# Substitutions in an antibody Fv against a CBS domain protein

The target was a CBS domain protein from *Methylophaga*: MMNVKEIMNTEVKAISPSTLVREAAQIMRDQDIGFLLIADENTLVGTITDRDIVTRGVSQVNDLSEISVDEVMTVKVLACHEENTIEEVATLMNEEQVQRMPVFNDENNLVGVVSIGDMAQHLNSVQVGQALKGIKEGVHTTH

Starting Fv, with heavy (HC) and light (LC) chains each numbered sequentially: VH: QITLKESGPTLVKPTQTLTLTCTFSGFSDSNFGGSESWIRQPPGKALEWLALILSTGYERNNPSLKSRLTVTKDTSKNQVVLTMTNMDPVDTATYYCARSEFNLPFHYWGQGTLVTVSS VL: DIQMTQSPSSLSTSVGDRVTITCRASQGIDDALAWYQQKPGKAPKLLIYEADTLQSGVASRFSGSGSGTDFTFTISSLQPEDVATYFCQQYDRLPTTFGQGTKLEIK

Predicted complex (target, then binder):
Amino acid sequence: MMNVKEIMNTEVKAISPSTLVREAAQIMRDQDIGFLLIADENTLVGTITDRDIVTRGVSQVNDLSEISVDEVMTVKVLACHEENTIEEVATLMNEEQVQRMPVFNDENNLVGVVSIGDMAQHLNSVQVGQALKGIKEGVHTTH
Amino acid sequence: QITLKESGPTLVKPTQTLTLTCTFSGFSDSNFGGSESWIRQPPGKALEWLALILSTGYERNNPSLKSRLTVTKDTSKNQVVLTMTNMDPVDTATYYCARSEFNLPFHYWGQGTLVTVSS
Amino acid sequence: DIQMTQSPSSLSTSVGDRVTITCRASQGIDDALAWYQQKPGKAPKLLIYEADTLQSGVASRFSGSGSGTDFTFTISSLQPEDVATYFCQQYDRLPTTFGQGTKLEIK
């Protein structure tokens, strides 16, 4: 049985809530990712996707050079524990319609980030299909 | 057992500054997940979120009231303090402090304190 | 800001009846929706979060459903102690906002 801590990305990258949306988009482009954590020091305050930038930033017809990520971010933050199995996390991703989750330990420290892609090498096609189906129904997309 | 209790004046005059204190206890997780908010409810009306604050001092205020609100947190005293300037009779409401353990549903509420703004 | 619209504004039914209250968000909020019960003179009590997850210690006759913009709160069999005002809340983004409430009474 494989736990999420065995496959998670331990190089956690978060941006400040005051980071400008333009800067966040540049990070997403340069790193070829569609998702960033938003944290104030070690306190997770939200998440932002490229879809959030389009639907809450660009579509609202504001000057993006003045808009910070905390104005367009998603405040609902789902997380899992480092000892969760990848099957448990895939089920949770399907139920909550997300492609990525922060990972916490018993001390409530952020210790990693896991994605459905990270787990896909270790899950059967039904488990991956169920997680992707939930994500599409929630209209969350990533690159 | 998480508890929250609001304290401060119940009667203020227009233009005065309101200061309310929320004293909290029973939680030890200051790293991730938790926040405290101030929320008000005018008599017979909907709840209105005013502001949140994290243990780091990160604050977000409702844009409709942004220039009037300041929230501070002193974790050593287990207190969150709301300061609201230039009070007006339309600000008459029951003021609550509340805690969210994760995300922003409010899991724990204080009993509330009615603040009346009148001459 | 995301406007939350509840329906109906008031409801009078009999003990044992099924109660349904709806909440509509002006924009998609995924499942970031909570339901609260508030009795006169008391603080709200969280009943349901993430649209359909029952808060610990809440009676099983309460349930919720929905995603996106349309949400439903149900009491399967109304009890006398359920007389209260019920509110929805979106917490997908700030400012978090509340519905205007539904006052539930017993005939």
């Amino acid at each position: 049985m494989m736990n999420v801590k065995e496959i998670m990305n331990t190089e956690v990258k978060a941006i400040s809530p005051s980071t400008l949306v333009r800067e966040a988009a540049q990070i997403m482009r340069d790193q070829d990712i569609g998702f960033l954590l938003i944290a104030d020091e070690n306190t997770l305050v939200g998440t932002i996707t490229d879809r959030d930038i389009v639907t809450r930033g660009v579509s609202q017809v504001n000057d993006l050079s003045e808009i910070s990520v905390d104005e367009v971010m998603t405040v609902k933050v789902l997380a899992c524990h480092e000892e969760n199995t990848i099957e448990e996390v895939a089920t949770l991703m399907n139920e909550e319609q997300v492609q990525r989750m922060p990972v916490f330990n018993d001390e409530n420290n952020l210790v990693g980030v896991v994605s459905i892609g990270d787990m896909a090498q270790h899950l059967n096609s039904v488990q991956v299909g169920q997680a992707l189906k939930g994500i599409k129904e929630g209209v969350h997309t990533t690159h | 057992q998480i508890t929250l209790k609001e304290s401060g004046p119940t009667l203020v005059k227009p233009t005065q500054t309101l200061t309310l204190t929320c004293t909290f206890s029973g939680f030890s997780d200051s790293n991730f997940g938790g926040s405290e908010s101030w929320i008000r409810q005018p008599p017979g009306k909907a709840l209105e979120w005013l502001a949140l604050i994290l243990s780091t001092g990160y604050e977000r205020n409702n844009p409709s009231l942004k220039s009037r609100l300041t929230v501070t947190k002193d974790t050593s005293k287990n207190q969150v303090v709301l300061t609201m300037t230039n009070m007006d009779p339309v600000d008459t409401a029951t003021y609550y402090c509340a805690r969210s353990e994760f995300n922003l549903p409010f899991h724990y509420w204080g009993q509330g304190t009615l603040v009346t703004v009148s001459s | 800001d995301i406007q939350m619209t509840q329906s109906p504004s008031s409801l009078s039914t009999s003990v044992g009846d099924r109660v349904t209250i709806t909440c509509r968000a002006s924009q998609g909020i995924d499942d970031a929706l909570a339901w609260y019960q508030q009795k006169p003179g008391k603080a709200p009590k969280l009943l349901i979060y993430e649209a359909d997850t029952l808060q610990s210690g809440v009676a099983s006759r309460f349930s919720g459903s929905g995603s996106g913009t349309d949400f439903t709160f149900t009491i399967s069999s109304l009890q006398p102690e359920d007389v209260a005002t019920y509110f929805c809340q979106q917490y997908d983004r700030l400012p978090t906002t509340f519905g205007q409430g539904t006052k539930l009474e017993i005939k």

All structures and binding effects here were computed rather than measured, and may be mistaken.

## The third loops and their neighbours

The first mutant combined HC N103W with LC R93M. HC N103 lay against target K76 and V77 and hydrogen-bonded to the V77 backbone, while LC R93 touched the like-charged target R56. Predicted affinity was essentially unchanged, so the start remained the baseline. The tryptophan reached target L78 but gave up the hydrogen bond, and the methionine met R56 without repulsion. Gains and losses may have cancelled.

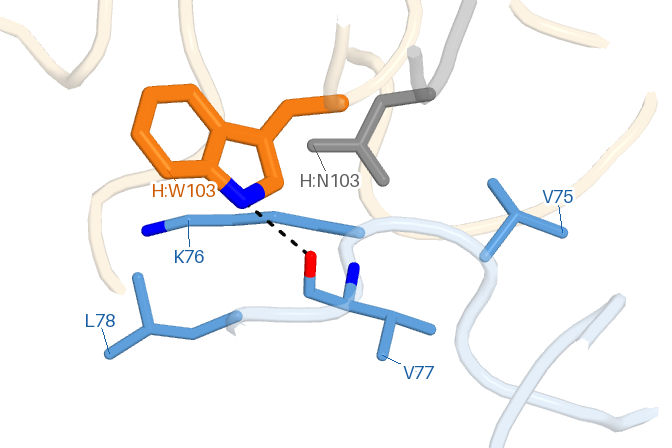
HC N103W, with the old side chain gray, the new one orange and target V75, K76, V77 and L78 blue. Throughout, dashed lines are the polar contacts of just the one model drawn; a bond that most other predictions lack is treated as absent in the text.

HC F102L replaced a ring that only grazed target V77, L78 and A79. This mutant scored above the baseline and took its place. The leucine had no consistent target contact, so the contacts did not explain the gain.

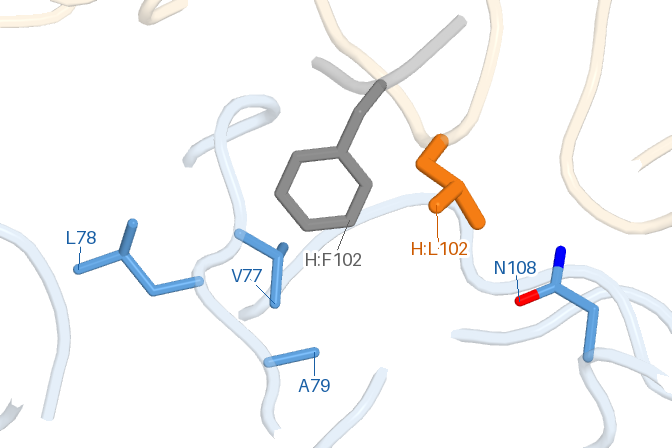
HC F102L with target V77, L78, A79 and N108.

HC L54Y came with LC T96Y. The leucine rested on target T43, and the threonine had no regular partner on the target. Predicted affinity increased, and both substitutions were carried forward. HC Y54 spanned T43 and V45 on a target strand, while LC Y96 reached V75 in a target loop. The larger rings probably covered more nonpolar surface, though neither could be credited alone.

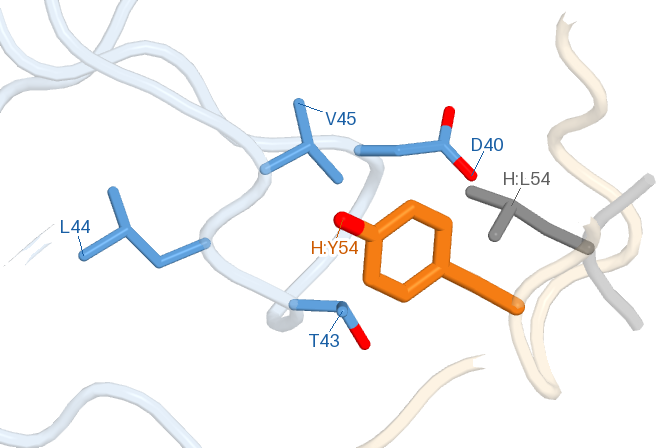
HC L54Y with target D40, T43, L44 and V45.

## HC CDR2 between target D40 and D70

HC T56H was paired with LC A32W. The threonine hydrogen-bonded to target D40 and touched E41, while the alanine sat against target K76. The mutant scored far below the baseline and was dropped. No reliable binding arrangement emerged. Tryptophan may have been too bulky beside K76, but it was never tested alone.

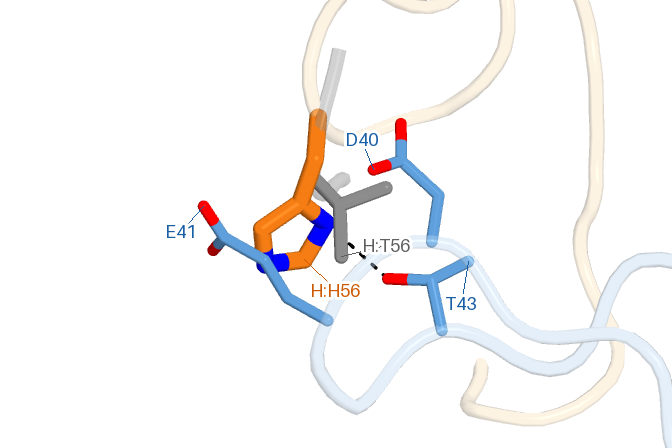
HC T56H with target D40, E41 and T43.

HC R60T shortened an arginine that leaned on target D70 and hydrogen-bonded to its backbone. Predicted affinity held about steady, and the baseline stood. Threonine scarcely reached D70, suggesting that the arginine's contacts contributed little overall.

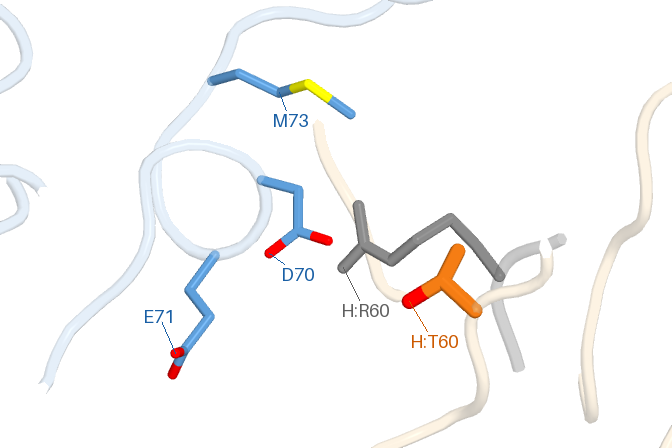
HC R60T with target D70, E71 and M73.

HC Y54D put an acid in place of the ring covering target T43 and V45. Predicted affinity decreased sharply, so the tyrosine stayed. The complex could not be modelled with confidence. Aspartate offered little nonpolar surface, and its charge may also have been repelled by nearby target D40.

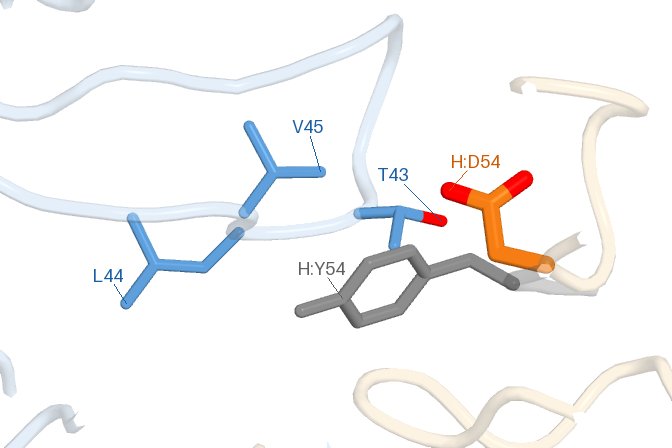
HC Y54D with target T43, L44 and V45.

HC Y54S exchanged the same ring on target T43 and V45 for a small, neutral side chain. It scored below the baseline and was set aside. Serine lost both contacts and only brushed target D40. Together, the serine and aspartate mutants suggested that losing coverage of this strand was costly, and that negative charge added to the cost.

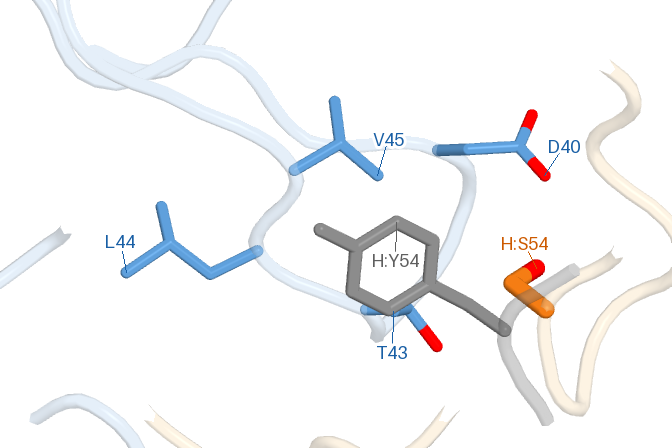
HC Y54S with target D40, T43, L44 and V45.

## The first and second loops

HC F32S removed a CDR1 ring that, in the baseline, lay against target F104 and N108. Predicted affinity increased, making this mutant the new baseline. The serine made only glancing contact with target E107, but HC L102 now settled against F104 and N108. The smaller residue may have let CDR3 take over that patch, an example of how a substitution can act through another loop.

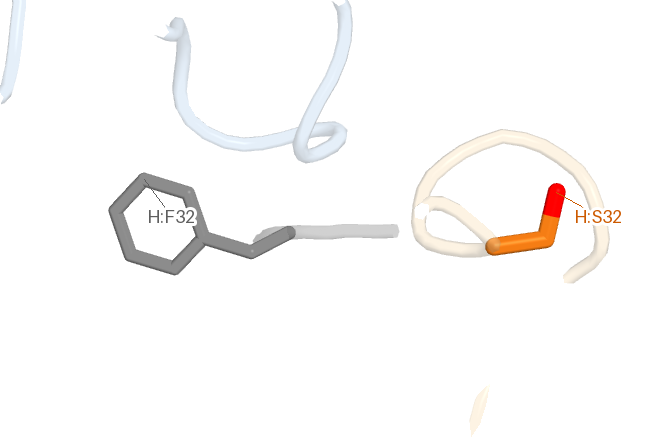
HC F32S, with the old binder superimposed on the new pose.

HC R60Y again replaced the arginine that touched target D70 and bonded to its backbone. The mutant scored level with the baseline and was not kept. Tyrosine stayed against D70 without the hydrogen bond, further evidence that this bond was dispensable.

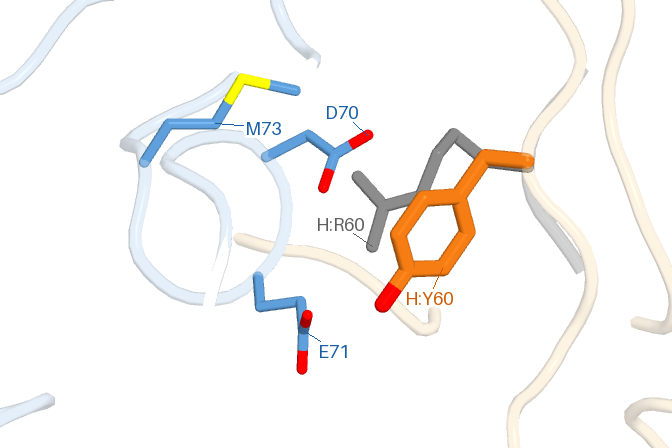
HC R60Y with target D70, E71 and M73.

HC S32T and HC Y58R were made together. The serine skimmed target E107, whereas the tyrosine nestled among target P17, D40, V45 and D70 and hydrogen-bonded to D70. A large decrease in predicted affinity followed, and both were discarded. No dependable pose was found. Arginine might seem suited to two aspartates, but it probably could not reproduce the ring's fit against proline and valine. A contribution from HC S32T could not be excluded.

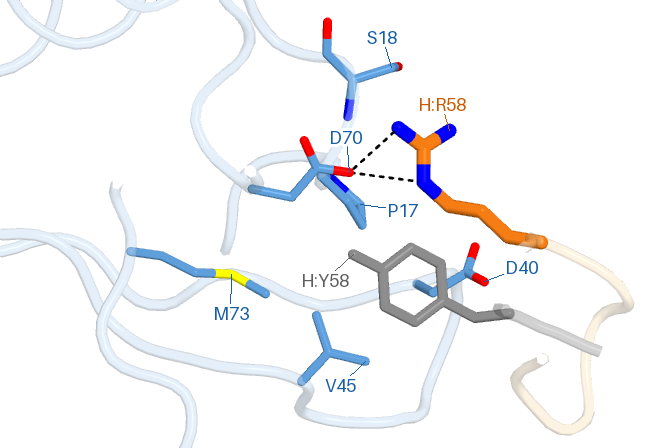
HC Y58R with target P17, S18, D40, V45, D70 and M73.

LC D52S altered a CDR2 aspartate that had no lasting contact with the target. Predicted affinity hardly moved, leaving the baseline in place. Serine also stayed clear of the target, which likely explained the indifference.

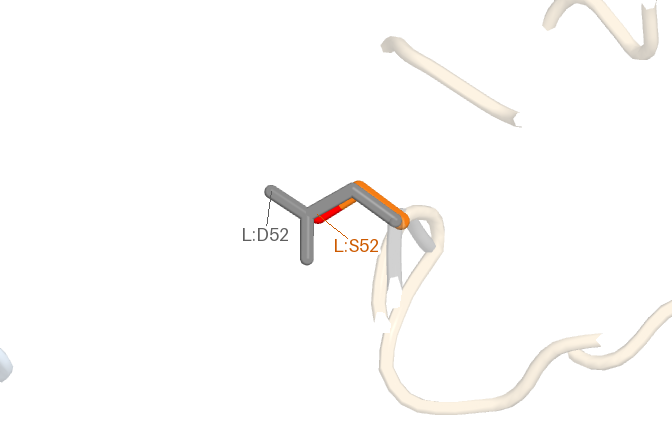
LC D52S, with no target residue near enough to show.

HC G33F was combined with HC T56H. The glycine just reached target N108, and the threonine bonded to target D40 while touching E41. The pair scored below the baseline and was not retained. Yet phenylalanine covered target F104, N108 and N109, and histidine hydrogen-bonded to D40 and T43. Meanwhile, HC Y58 lost its packing against target D70, and HC L102 left N108. The added bulk may have disturbed more valuable contacts than it created, although the two substitutions' effects could not be separated.

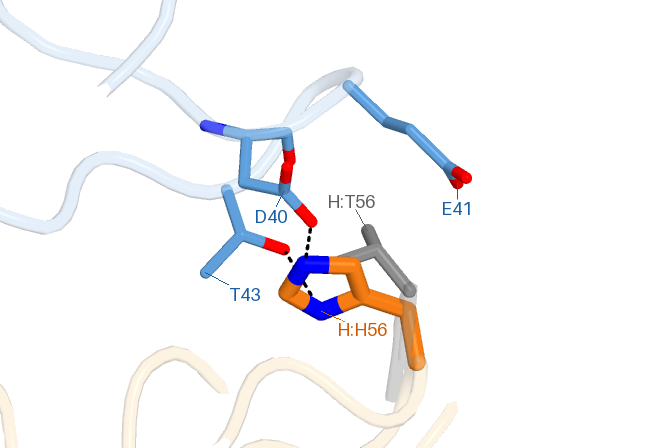
HC T56H with target D40, E41 and T43.

HC Y58M changed only the tyrosine that contacted target P17, D40 and V45 and bonded to D70. Predicted affinity decreased steeply, and the baseline kept its tyrosine. Methionine retained just a faint contact with P17. HC R60 and HC N103 also lost their hydrogen bonds to the target backbone at D70 and V75, respectively. The rigid ring and its hydroxyl appeared to anchor the wider interface in a way a flexible, nonpolar chain could not.

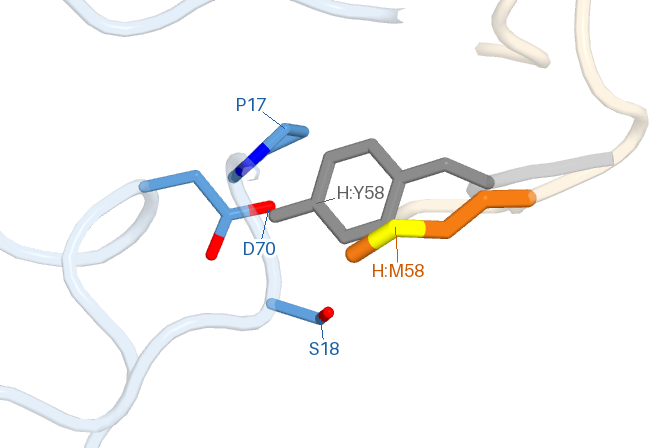
HC Y58M with target P17, S18 and D70, and the old binder superimposed on the new pose.

## Around target R56 and D40

HC T56K accompanied LC R93Q. The threonine engaged target D40 and E41, while the arginine lay against R56 on a target helix. This mutant scored below the baseline, and neither substitution was kept. Lysine lost the D40 hydrogen bond and only grazed target E41 and T43. Glutamine still touched R56, but any relief from charge repulsion was apparently too small to compensate.

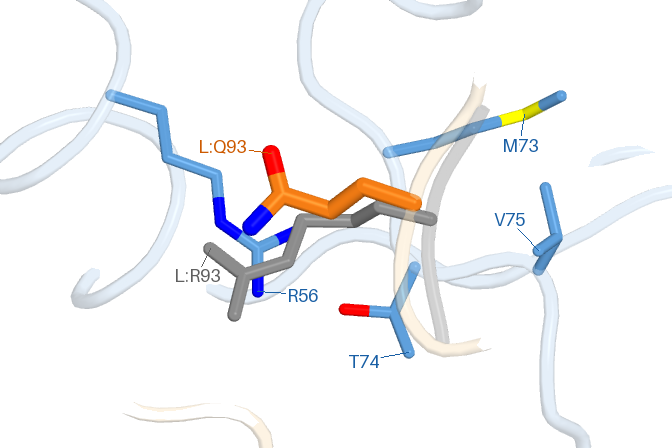
LC R93Q with target R56, M73, T74 and V75.

LC D92S removed an aspartate that formed a salt bridge with target R56 and backbone-to-backbone hydrogen bonds with target V75 and K76. There was no clear change in predicted affinity, and the aspartate remained. Serine preserved only the V75 bond. Because that bond needs no particular side chain, backbone placement may have mattered more here than charge.

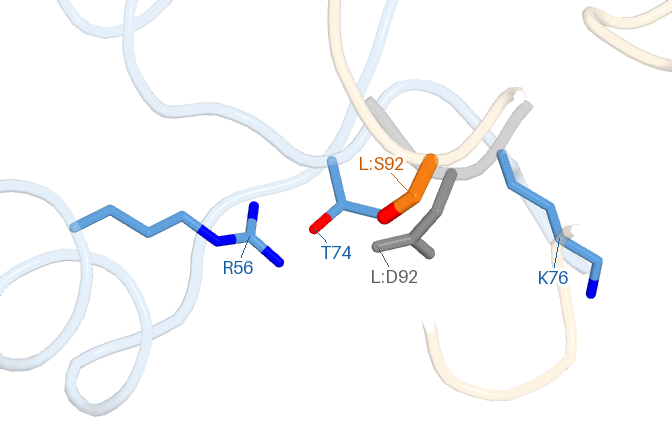
LC D92S with target R56, T74 and K76.

HC T56K was also tested alone, replacing the threonine that bonded to target D40 and rested on E41. Predicted affinity decreased, so the baseline was unchanged. Lysine made only marginal contact with target D40, E41 and T43. Despite its complementary charge, it was probably too long and mobile to replace threonine's short-range hydrogen bond. This substitution could therefore account for the decrease in the earlier pairing with LC R93Q.

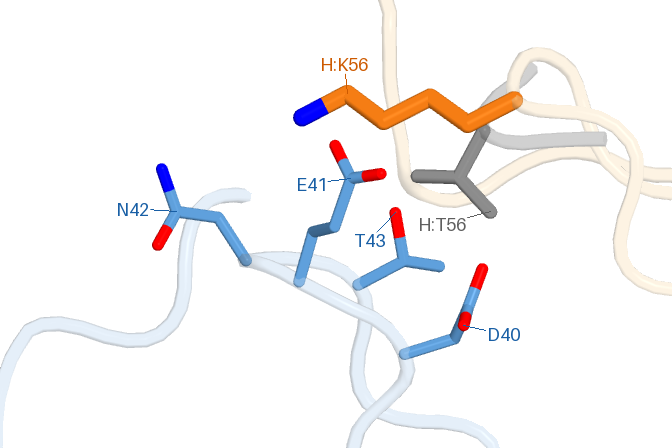
HC T56K with target D40, E41, N42 and T43.

## The whole interface

The best design carried HC F32S, HC L54Y, HC F102L and LC T96Y. It scored far above the start, and its interface was predicted with moderate confidence.

Its sequence was: VH: QITLKESGPTLVKPTQTLTLTCTFSGFSDSNSGGSESWIRQPPGKALEWLALIYSTGYERNNPSLKSRLTVTKDTSKNQVVLTMTNMDPVDTATYYCARSELNLPFHYWGQGTLVTVSS VL: DIQMTQSPSSLSTSVGDRVTITCRASQGIDDALAWYQQKPGKAPKLLIYEADTLQSGVASRFSGSGSGTDFTFTISSLQPEDVATYFCQQYDRLPYTFGQGTKLEIK

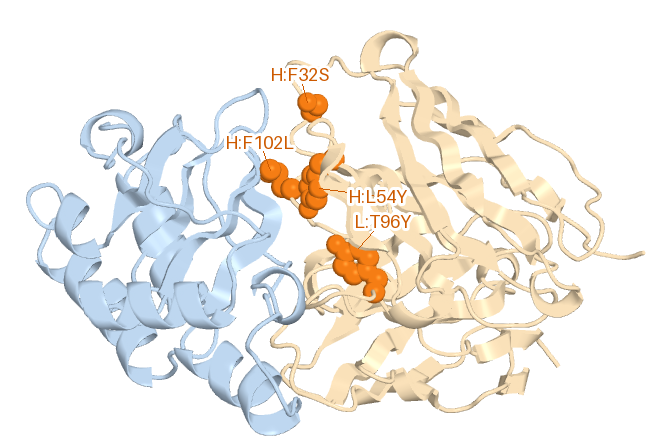
The final complex, with the target pale blue, the binder pale orange and side chains that differ from the start as orange spheres.

The predictions favored an interface anchored by HC CDR2: tyrosine at HC 58 among target P17, D40, V45 and D70, a large ring at HC 54 over target T43 and V45, and a compact hydrogen-bonding threonine at HC 56 beside target D40. They also favored a small serine at HC 32, with leucine at HC 102 against target F104 and N108.

Target V75 was covered by HC N103, LC L94 and LC Y96. Target K76 met the acids LC D31 and E50, along with LC A32 and Y91, though none of the contacts on this target loop was tested by an isolated change to these residues. HC 60, LC 52 and LC 92 tolerated the substitutions tried.

The predictions disfavored small or acidic residues at HC 54, lysine at HC 56 and loss of the HC 58 ring. Added bulk at LC 32 or HC 33 also fared poorly, although each was tried only with HC T56H. Neither extra contacts nor an opposite charge guaranteed higher predicted affinity.